# Side-chain changes in a nanobody modelled against 6-carboxy-5,6,7,8-tetrahydropterin synthase

The target was 6-carboxy-5,6,7,8-tetrahydropterin synthase.

Target sequence: MSQIRITKQFSFETGHALFGYDGKCRNVHGHSYKLSVTVIGEPITEQGAVKLGMVIDFSDLKKIVKEEVVDVFDHATVFNKNTPHIELAKELMDRGHSVILADYQPTSENMVIDFAAKITARLPKNISLFSLRLQETESSFAEWFASDN

Starting nanobody (numbered sequentially, not by an antibody scheme): QVQLQESGGGLVQPGGSLRLSCAASGFTFEDYYMSWVRQAPGEGREWVSGIDDDSTFIDYADSVKGRFTIARDNVKNTLYLLMDSLKSDDTAVYYCAKHPSGLMTRALKHIRSWGQGTQVTVSS

Here is the predicted structure of the unmutated complex.
Amino acid sequence: MSQIRITKQFSFETGHALFGYDGKCRNVHGHSYKLSVTVIGEPITEQGAVKLGMVIDFSDLKKIVKEEVVDVFDHATVFNKNTPHIELAKELMDRGHSVILADYQPTSENMVIDFAAKITARLPKNISLFSLRLQETESSFAEWFASDN
Amino acid sequence: QVQLQESGGGLVQPGGSLRLSCAASGFTFEDYYMSWVRQAPGEGREWVSGIDDDSTFIDYADSVKGRFTIARDNVKNTLYLLMDSLKSDDTAVYYCAKHPSGLMTRALKHIRSWGQGTQVTVSS
Repeated sequence: MSQIRITKQFSFETGHALFGYDGKCRNVHGHSYKLSVTVIGEPITEQGAVKLGMVIDFSDLKKIVKEEVVDVFDHATVFNKNTPHIELAKELMDRGHSVILADYQPTSENMVIDFAAKITARLPKNISLFSLRLQETESSFAEWFASDN
Repeated sequence: QVQLQESGGGLVQPGGSLRLSCAASGFTFEDYYMSWVRQAPGEGREWVSGIDDDSTFIDYADSVKGRFTIARDNVKNTLYLLMDSLKSDDTAVYYCAKHPSGLMTRALKHIRSWGQGTQVTVSS
């Protein structure tokens, strides 16, 4: 019985600002995020199964991640609702911008924690989320590993 | 499983009032942001109003501002929409909608948990 990891990669464009930060990320700005999603499980061995030989169909994994993360965050701007940024968020929403109000500071670390919880809840019981890697720039990323949590 | 059941719709004359209710079960209601969404005959779905988990952030579509009030009761796991000064343009099926955990947006494409709806008809 082999445990096999499979990975699918996604991209999305998201703006944000970090209220109270002492660097440039305090300003509204965007990133071209790259998300690698790795799941682990046993390939299906049941003869006659439509998905025979797969850990999970890549199209099923794609659907989960797009619905929970990519389509929500792509071309949106994220603000922490528990900060004065809530007033800016409301103005942008009133003008028709795609805005997400999150209950956390939208750092890559908090975003990847949020993504892990949402993806895990959607996976079949026999498939586990192994890791996430959220790359925010060419040189920086945040990672979540099931073994660390 | 997430269950959302709307009630309180009906036939009302223009200028009248209705109070809609949405009974929620199958999830920890107090942890989620909620919205009302409506669909007029022959139209797409339209976001109406949203409320965060503790009622500190409340938002309305321009078309209903000043006439509708959203509220929630986290003890009874119920979402409400008080509709005053109803117009014929408010005729629609009204749906209760659950947002993704910890996130609120006006974009309906991200909402995957809906009730069956309650009909509101405003007719002279």

All complexes described here were computed, and every binding outcome is a prediction drawn from them rather than a measurement.

## Trial 1. Binder positions 59 and 102

Phenylalanine in place of Asp59, together with valine in place of Gly102, was predicted to be harmful relative to the starting design, which remained the reference. Asp59 in CDR2 had sat near the like charge of target Asp94, whereas phenylalanine lay against target Lys90 and Met93. In CDR3, Val102 touched target Ile100, and its backbone hydrogen bond went to target Leu101 instead of Asp103. The binder also shifted, losing the bond from its Ser101 backbone to target Lys118. The added hydrophobic contact apparently did not offset other costs, although neither change can be blamed alone.

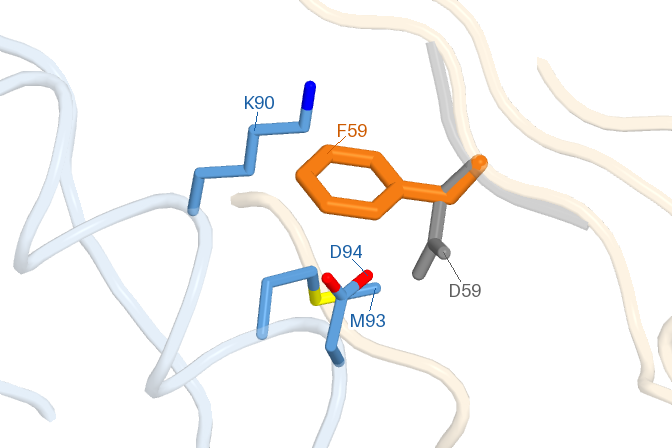
Phenylalanine (orange) in place of binder Asp59 (gray), with target Lys90, Met93 and Asp94 (blue) and the old binder laid onto the new pose. These views use one predicted model apiece and draw its polar contacts as dashes; only those that persist from model to model count as bonds in the text.

## Trial 2. Binder positions 102 and 103

Computed binding went down sharply with glutamate in place of Gly102 and asparagine in place of Leu103. In the reference, the glycine bonded backbone to backbone with target Asp103, and the leucine nestled among target Phe73, Ile100, Ala102 and Lys118. The variant could not be placed reliably, so its contacts are unknown. A charge and a polar amide plausibly suited this largely hydrophobic patch poorly.

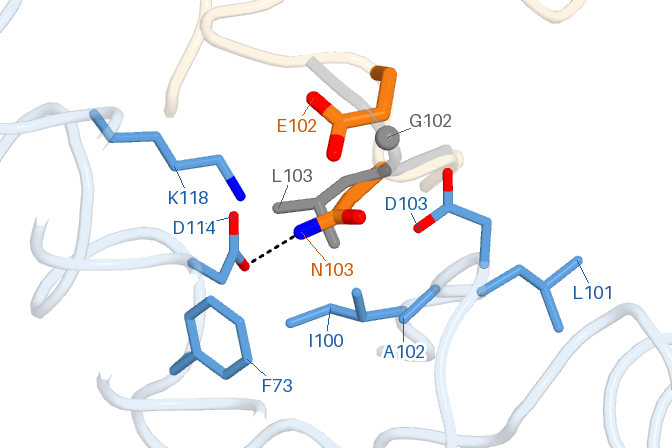
Glutamate and asparagine in place of binder Gly102 and Leu103, with target Phe73, Ile100, Ala102, Asp103 and Lys118.

## Trial 3. Binder position 106

Tyrosine in place of Arg106 was predicted to be strongly deleterious. The CDR3 arginine had rested on target Met93, hydrogen-bonded to its backbone and formed a salt bridge with target Asp94. Tyrosine kept only the packing, and the backbone bond between binder Gly102 and target Asp103 also disappeared. This part of the target helix seemed to call for a flexible, positively charged donor, which a neutral ring could not replace.

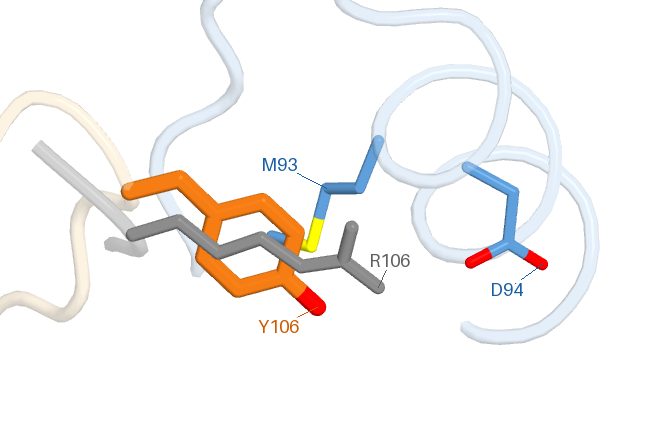
Tyrosine in place of binder Arg106, with target Met93 and Asp94.

## Trial 4. Binder position 56

Serine in place of Thr56 was predicted to be neutral, and the reference was retained. Both side chains only grazed target Lys81 from CDR2, so the extra methyl group of threonine probably contributed little.

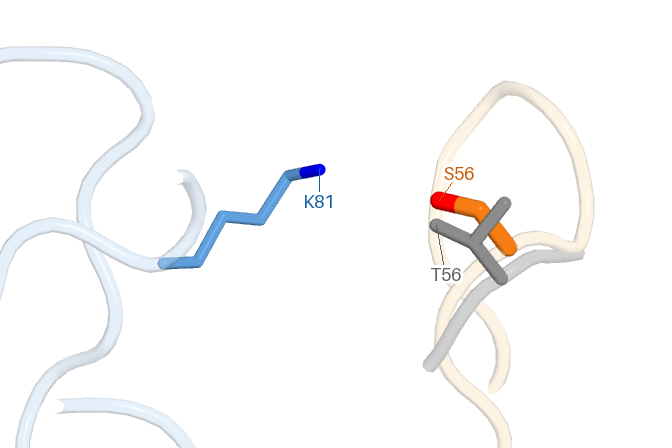
Serine in place of binder Thr56, with target Lys81.

## Trial 5. Binder position 103

With valine in place of Leu103, the nanobody was predicted to bind worse. Valine still met target Ile100 and Ala102 but no longer reached Phe73 or Lys118. Binder Lys65 and Arg106 also came near the like charge of target Lys90. Because both side chains are hydrophobic, the result suggested that the length of leucine mattered as well as its chemistry.

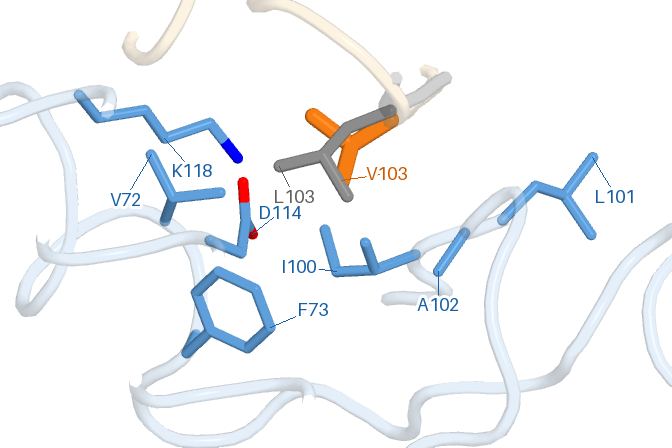
Valine in place of binder Leu103, with target Phe73, Ile100, Ala102 and Lys118.

## Trial 6. Binder position 33

Threonine in place of Tyr33 was predicted to be beneficial, and this variant became the reference. The CDR1 tyrosine had leaned on target Lys81, while threonine made no lasting contact. The binder settled into a different pose, in which its Trp47 met target Met93, its Asp52 met target Leu101 and its Asp53 formed a salt bridge with target Lys81. The backbone of binder Gly102 switched partners from target Asp103 to Leu101, and binder Ser101 lost its bond to target Lys118. The benefit was probably indirect, with removal of the bulky ring allowing other residues to seat better.

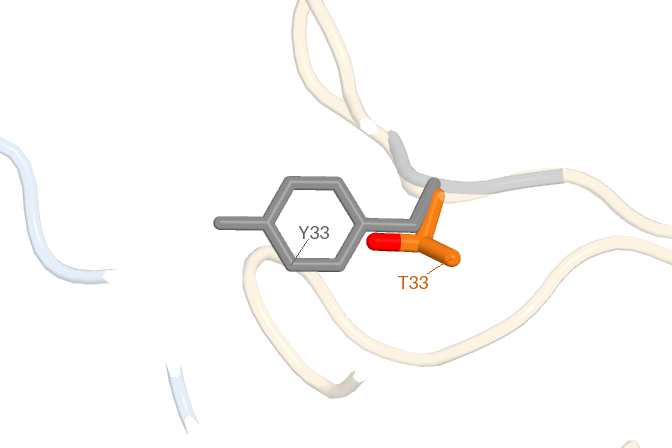
Threonine in place of binder Tyr33, with the old binder laid onto the new pose and no target residue near enough to draw.

## Trial 7. Binder position 102

Leucine in place of Gly102 was expected to hurt. The backbone hydrogen bond to target Leu101 was lost, and the leucine only brushed the target strand from Val99 to Leu101. Binder Trp47, Asp52 and Pro100 all lost packing contacts, although binder Ser101 gained one with target Val72. A side chain here may have hindered the close approach that backbone pairing requires.

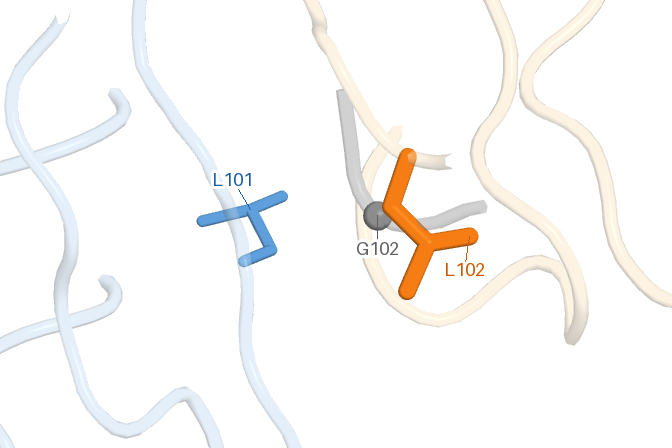
Leucine in place of binder Gly102, with target Leu101.

## Trial 8. Binder position 102

Aspartate in place of Gly102 was predicted to be very harmful. No dependable pose emerged, leaving the fate of the backbone bond to target Leu101 unclear. Aspartate fared worse than leucine had, perhaps because it added the cost of burying a charge to the loss of glycine's small size and flexibility.

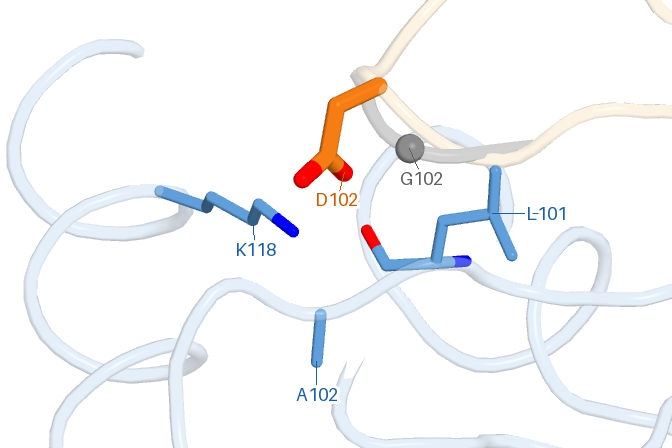
Aspartate in place of binder Gly102, laid onto the earlier design's pose, with target Leu101, Ala102 and Lys118.

## Trial 9. Binder positions 52 and 110

Serine in place of Asp52, combined with valine in place of His110, lowered computed binding. Serine kept neither the aspartate's salt bridge with target Lys81 nor its packing against target Leu101. In CDR3, histidine had hydrogen-bonded to the backbone of target Asp71, which a valine side chain cannot do, and valine merely skimmed that residue and Val72. Binder Trp47 also left target Met93. Both changes removed interactions, so their costs could not be separated.

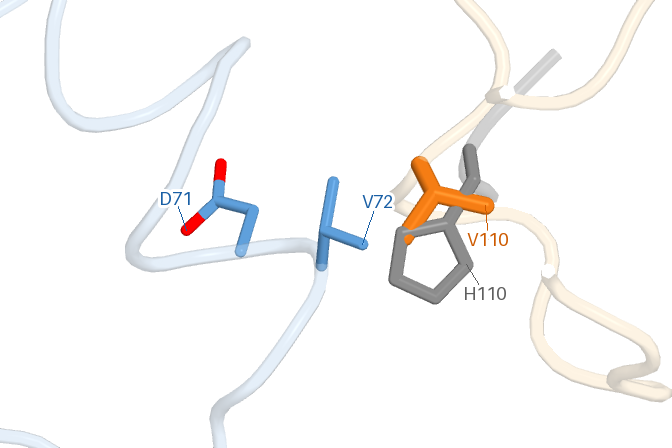
Valine in place of binder His110, with target Asp71 and Val72.

## Trial 10. Binder positions 52 and 58

Asparagine in place of Asp52, combined with threonine in place of Ile58, was expected to help, and both were carried into the new reference. Asparagine, similar in shape to aspartate but neutral, stayed against target Leu101 while giving up the salt bridge with target Lys81. Position 58 in CDR2 had no stable contact before or after, and binder Trp47 lost its contact with target Met93. These contacts did not explain the gain, although the result indicated that a charge at position 52 was dispensable in this setting.

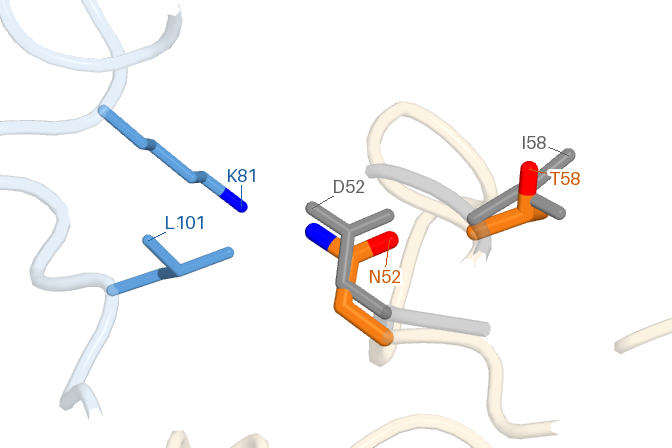
Asparagine and threonine in place of binder Asp52 and Ile58, with target Lys81 and Leu101.

## Trial 11. Binder positions 58 and 107

With tryptophan in place of Thr58 and lysine in place of Ala107, computed binding went up, and the variant became the reference. Neither former residue had made steady contact. Trp58 hydrogen-bonded through its backbone to target Lys90, while Lys107 in CDR3 lightly touched target Gly96 and Ser98. In the binder framework, Trp47 returned to target Met93 and Lys65 formed a salt bridge with target Asp94, against which binder Arg106 now also packed. The gain may have come from a closer fit along this helix rather than from direct contacts of either new side chain.

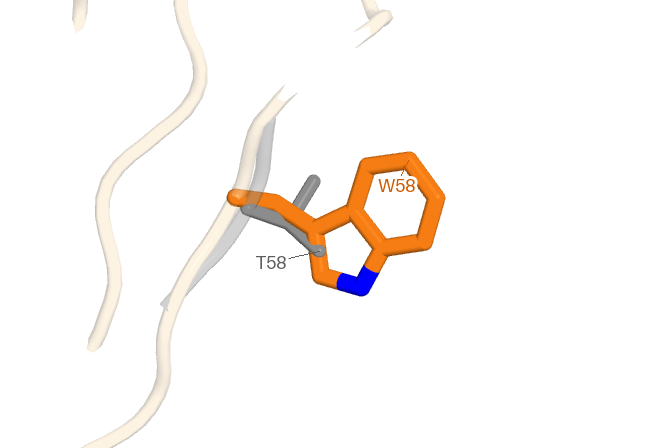
Tryptophan in place of binder Thr58, with no target residue near enough to draw.

## Trial 12. Binder positions 52 and 104

Phenylalanine in place of Asn52 and arginine in place of Met104 gave a variant predicted to bind far worse. Asn52 had made only glancing contact, but Met104 in CDR3 had lain against target Met93 and Leu101 and paired its backbone with target Val99. No trustworthy pose was obtained for the variant. A charge between those hydrophobic residues, crowding by the new ring, or both could have been responsible.

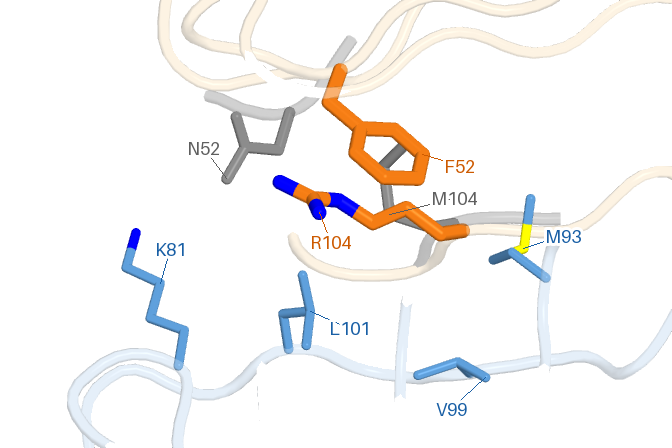
Phenylalanine and arginine in place of binder Asn52 and Met104, with target Lys81, Met93, Val99 and Leu101.

## Trial 13. Binder positions 57 and 106

Tyrosine in place of Phe57, with proline in place of Arg106, was expected to hurt greatly. Phe57 in CDR2 had covered a mostly nonpolar surface formed by target Ile86, Ala89, Lys90, Met93 and Leu101, where an added hydroxyl might be hard to accommodate. Proline could not reproduce the arginine's polar bonds to target Met93 and Asp94, and would also constrain the loop. The variant's position was uncertain, and because replacing Arg106 alone had already been costly, the effect of Tyr57 remained unresolved.

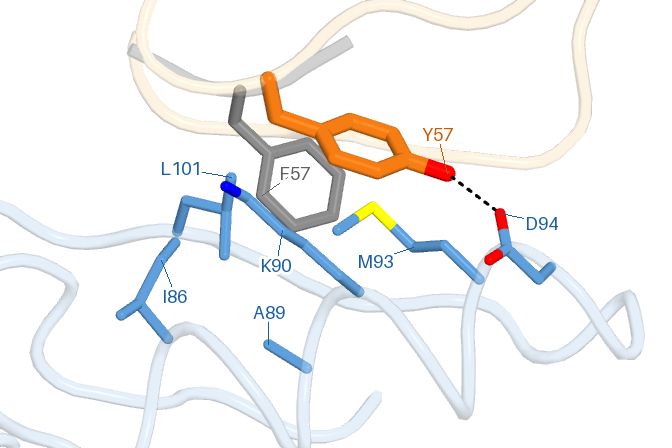
Tyrosine in place of binder Phe57, with target Ile86, Ala89, Lys90, Met93, Asp94 and Leu101.

## Trial 14. Binder positions 56 and 102

Asparagine in place of Thr56 and alanine in place of Gly102 were together predicted to be highly deleterious. Position 56 stayed peripheral, grazing target Ile86 instead of Lys81. Alanine, like leucine earlier, lost the backbone bond to target Leu101. Binder Ser101 gained a hydrogen bond to target Lys118, and binder Arg112 moved its salt bridge from target Glu67 to Asp71. Earlier trials made alanine the likelier cause, though it was not tested alone.

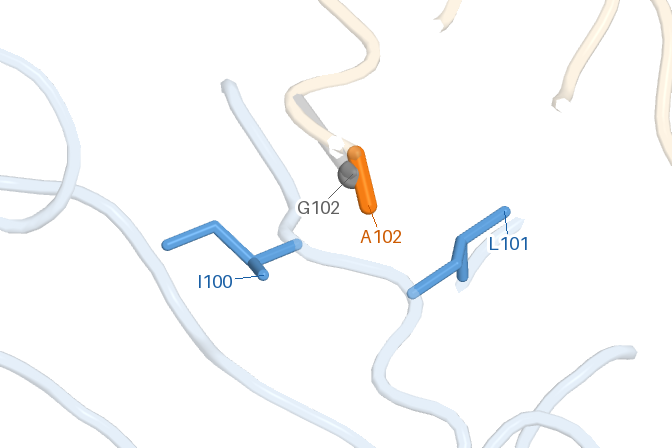
Alanine in place of binder Gly102, with target Ile100 and Leu101.

## Trial 15. Binder positions 101 and 106

Methionine in place of Ser101, paired with asparagine in place of Arg106, was predicted to be harmful. Methionine packed against target Lys118, which serine had scarcely reached, and binder Lys107 gained a bond to the backbone of target Gly96. However, the short, neutral asparagine lost the hydrogen bond to target Met93 and both the packing and the salt bridge with target Asp94. These losses probably outweighed the additions.

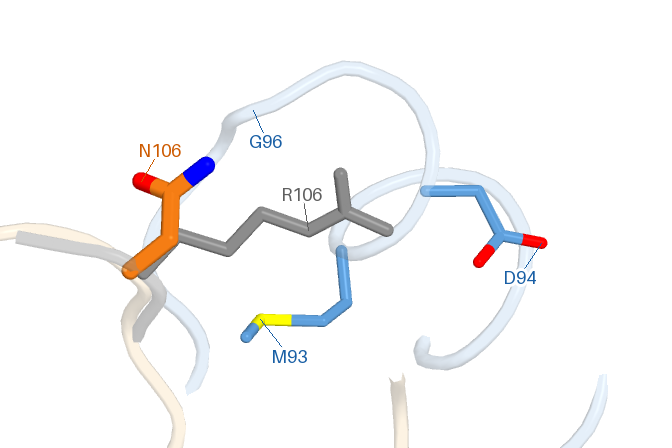
Asparagine in place of binder Arg106, with target Met93, Asp94 and Gly96.

## Trial 16. Binder positions 100 and 101

With glycine in place of Pro100 and phenylalanine in place of Ser101, computed binding fell steeply. Phenylalanine rested on target Lys118, but glycine gave up most of the proline's contact with target Val72. The links from binder Lys65 to target Asp94 and from binder His110 to target Asp71 also disappeared. Exchanging rigid proline for flexible glycine may have loosened CDR3, although the bulky ring could also have contributed.

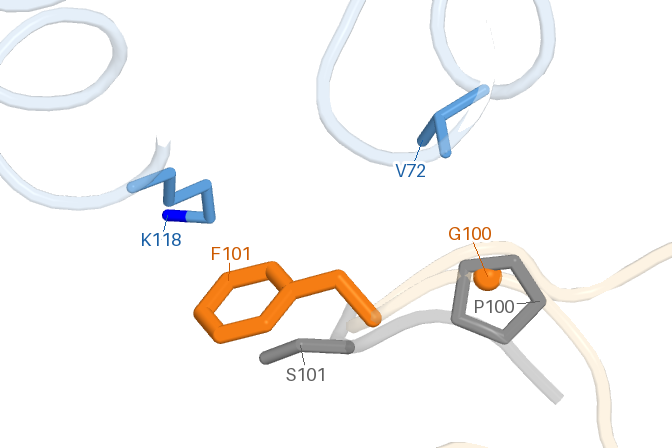
Glycine and phenylalanine in place of binder Pro100 and Ser101, with target Val72 and Lys118.

## Trial 17. Binder positions 100 and 103

Methionine in place of Pro100 and glutamine in place of Leu103 yielded a nanobody predicted to bind much worse. Both original residues had packed against target Val72, and the variant had no well-defined pose. Losing the proline's rigidity, putting a polar amide on a nonpolar surface, or both may have unsettled the loop.

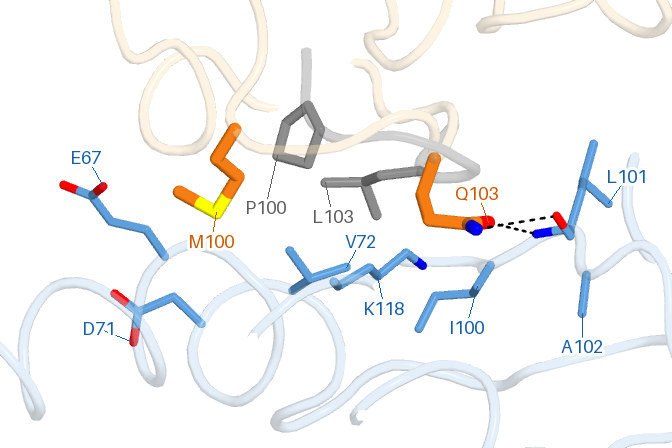
Methionine and glutamine in place of binder Pro100 and Leu103, with target residues including Asp71, Val72, Ile100 and Lys118.

## The final design and what the predictions favor

The best design was the reference established in trial 11, which was predicted to bind far better than the start. It carried threonine in place of Tyr33, asparagine in place of Asp52, tryptophan in place of Ile58 and lysine in place of Ala107.

Final sequence: QVQLQESGGGLVQPGGSLRLSCAASGFTFEDYTMSWVRQAPGEGREWVSGINDDSTFWDYADSVKGRFTIARDNVKNTLYLLMDSLKSDDTAVYYCAKHPSGLMTRKLKHIRSWGQGTQVTVSS

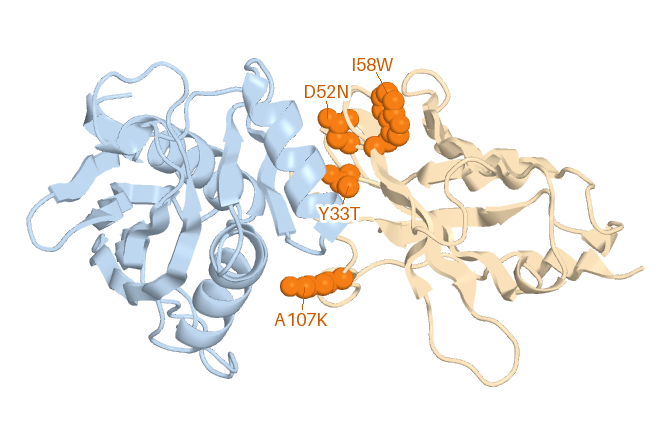
The final complex, with the target pale blue, the binder pale orange and side chains that differ from the start as orange spheres.

The predictions favored a binder whose CDR3 paired with the target strand at Leu101 and Val99 through the backbones of Gly102 and Met104. Nonpolar side chains flanked this pairing: binder Pro100 and Leu103 lay on target Val72, while binder Phe57 and Met104 covered target Met93 and Leu101. Along the target helix, Met93 and Asp94 were best served by a long, positive donor, binder Arg106, supported by Trp47 and Lys65. Further polar links joined binder Asp53 and Asp54 to target Lys81, Asp59 to target Lys90, His110 to target Asp71 and Arg112 to target Glu67, though none was tested alone.

Predicted gains came from changes around this core, including a smaller residue at binder position 33. The predictions disfavored every replacement tried for binder Gly102 and Arg106, as well as shortening Leu103. Less certainly, since the changes came in pairs, they also argued against removing Pro100 or placing polar or charged side chains at binder positions 103 and 104.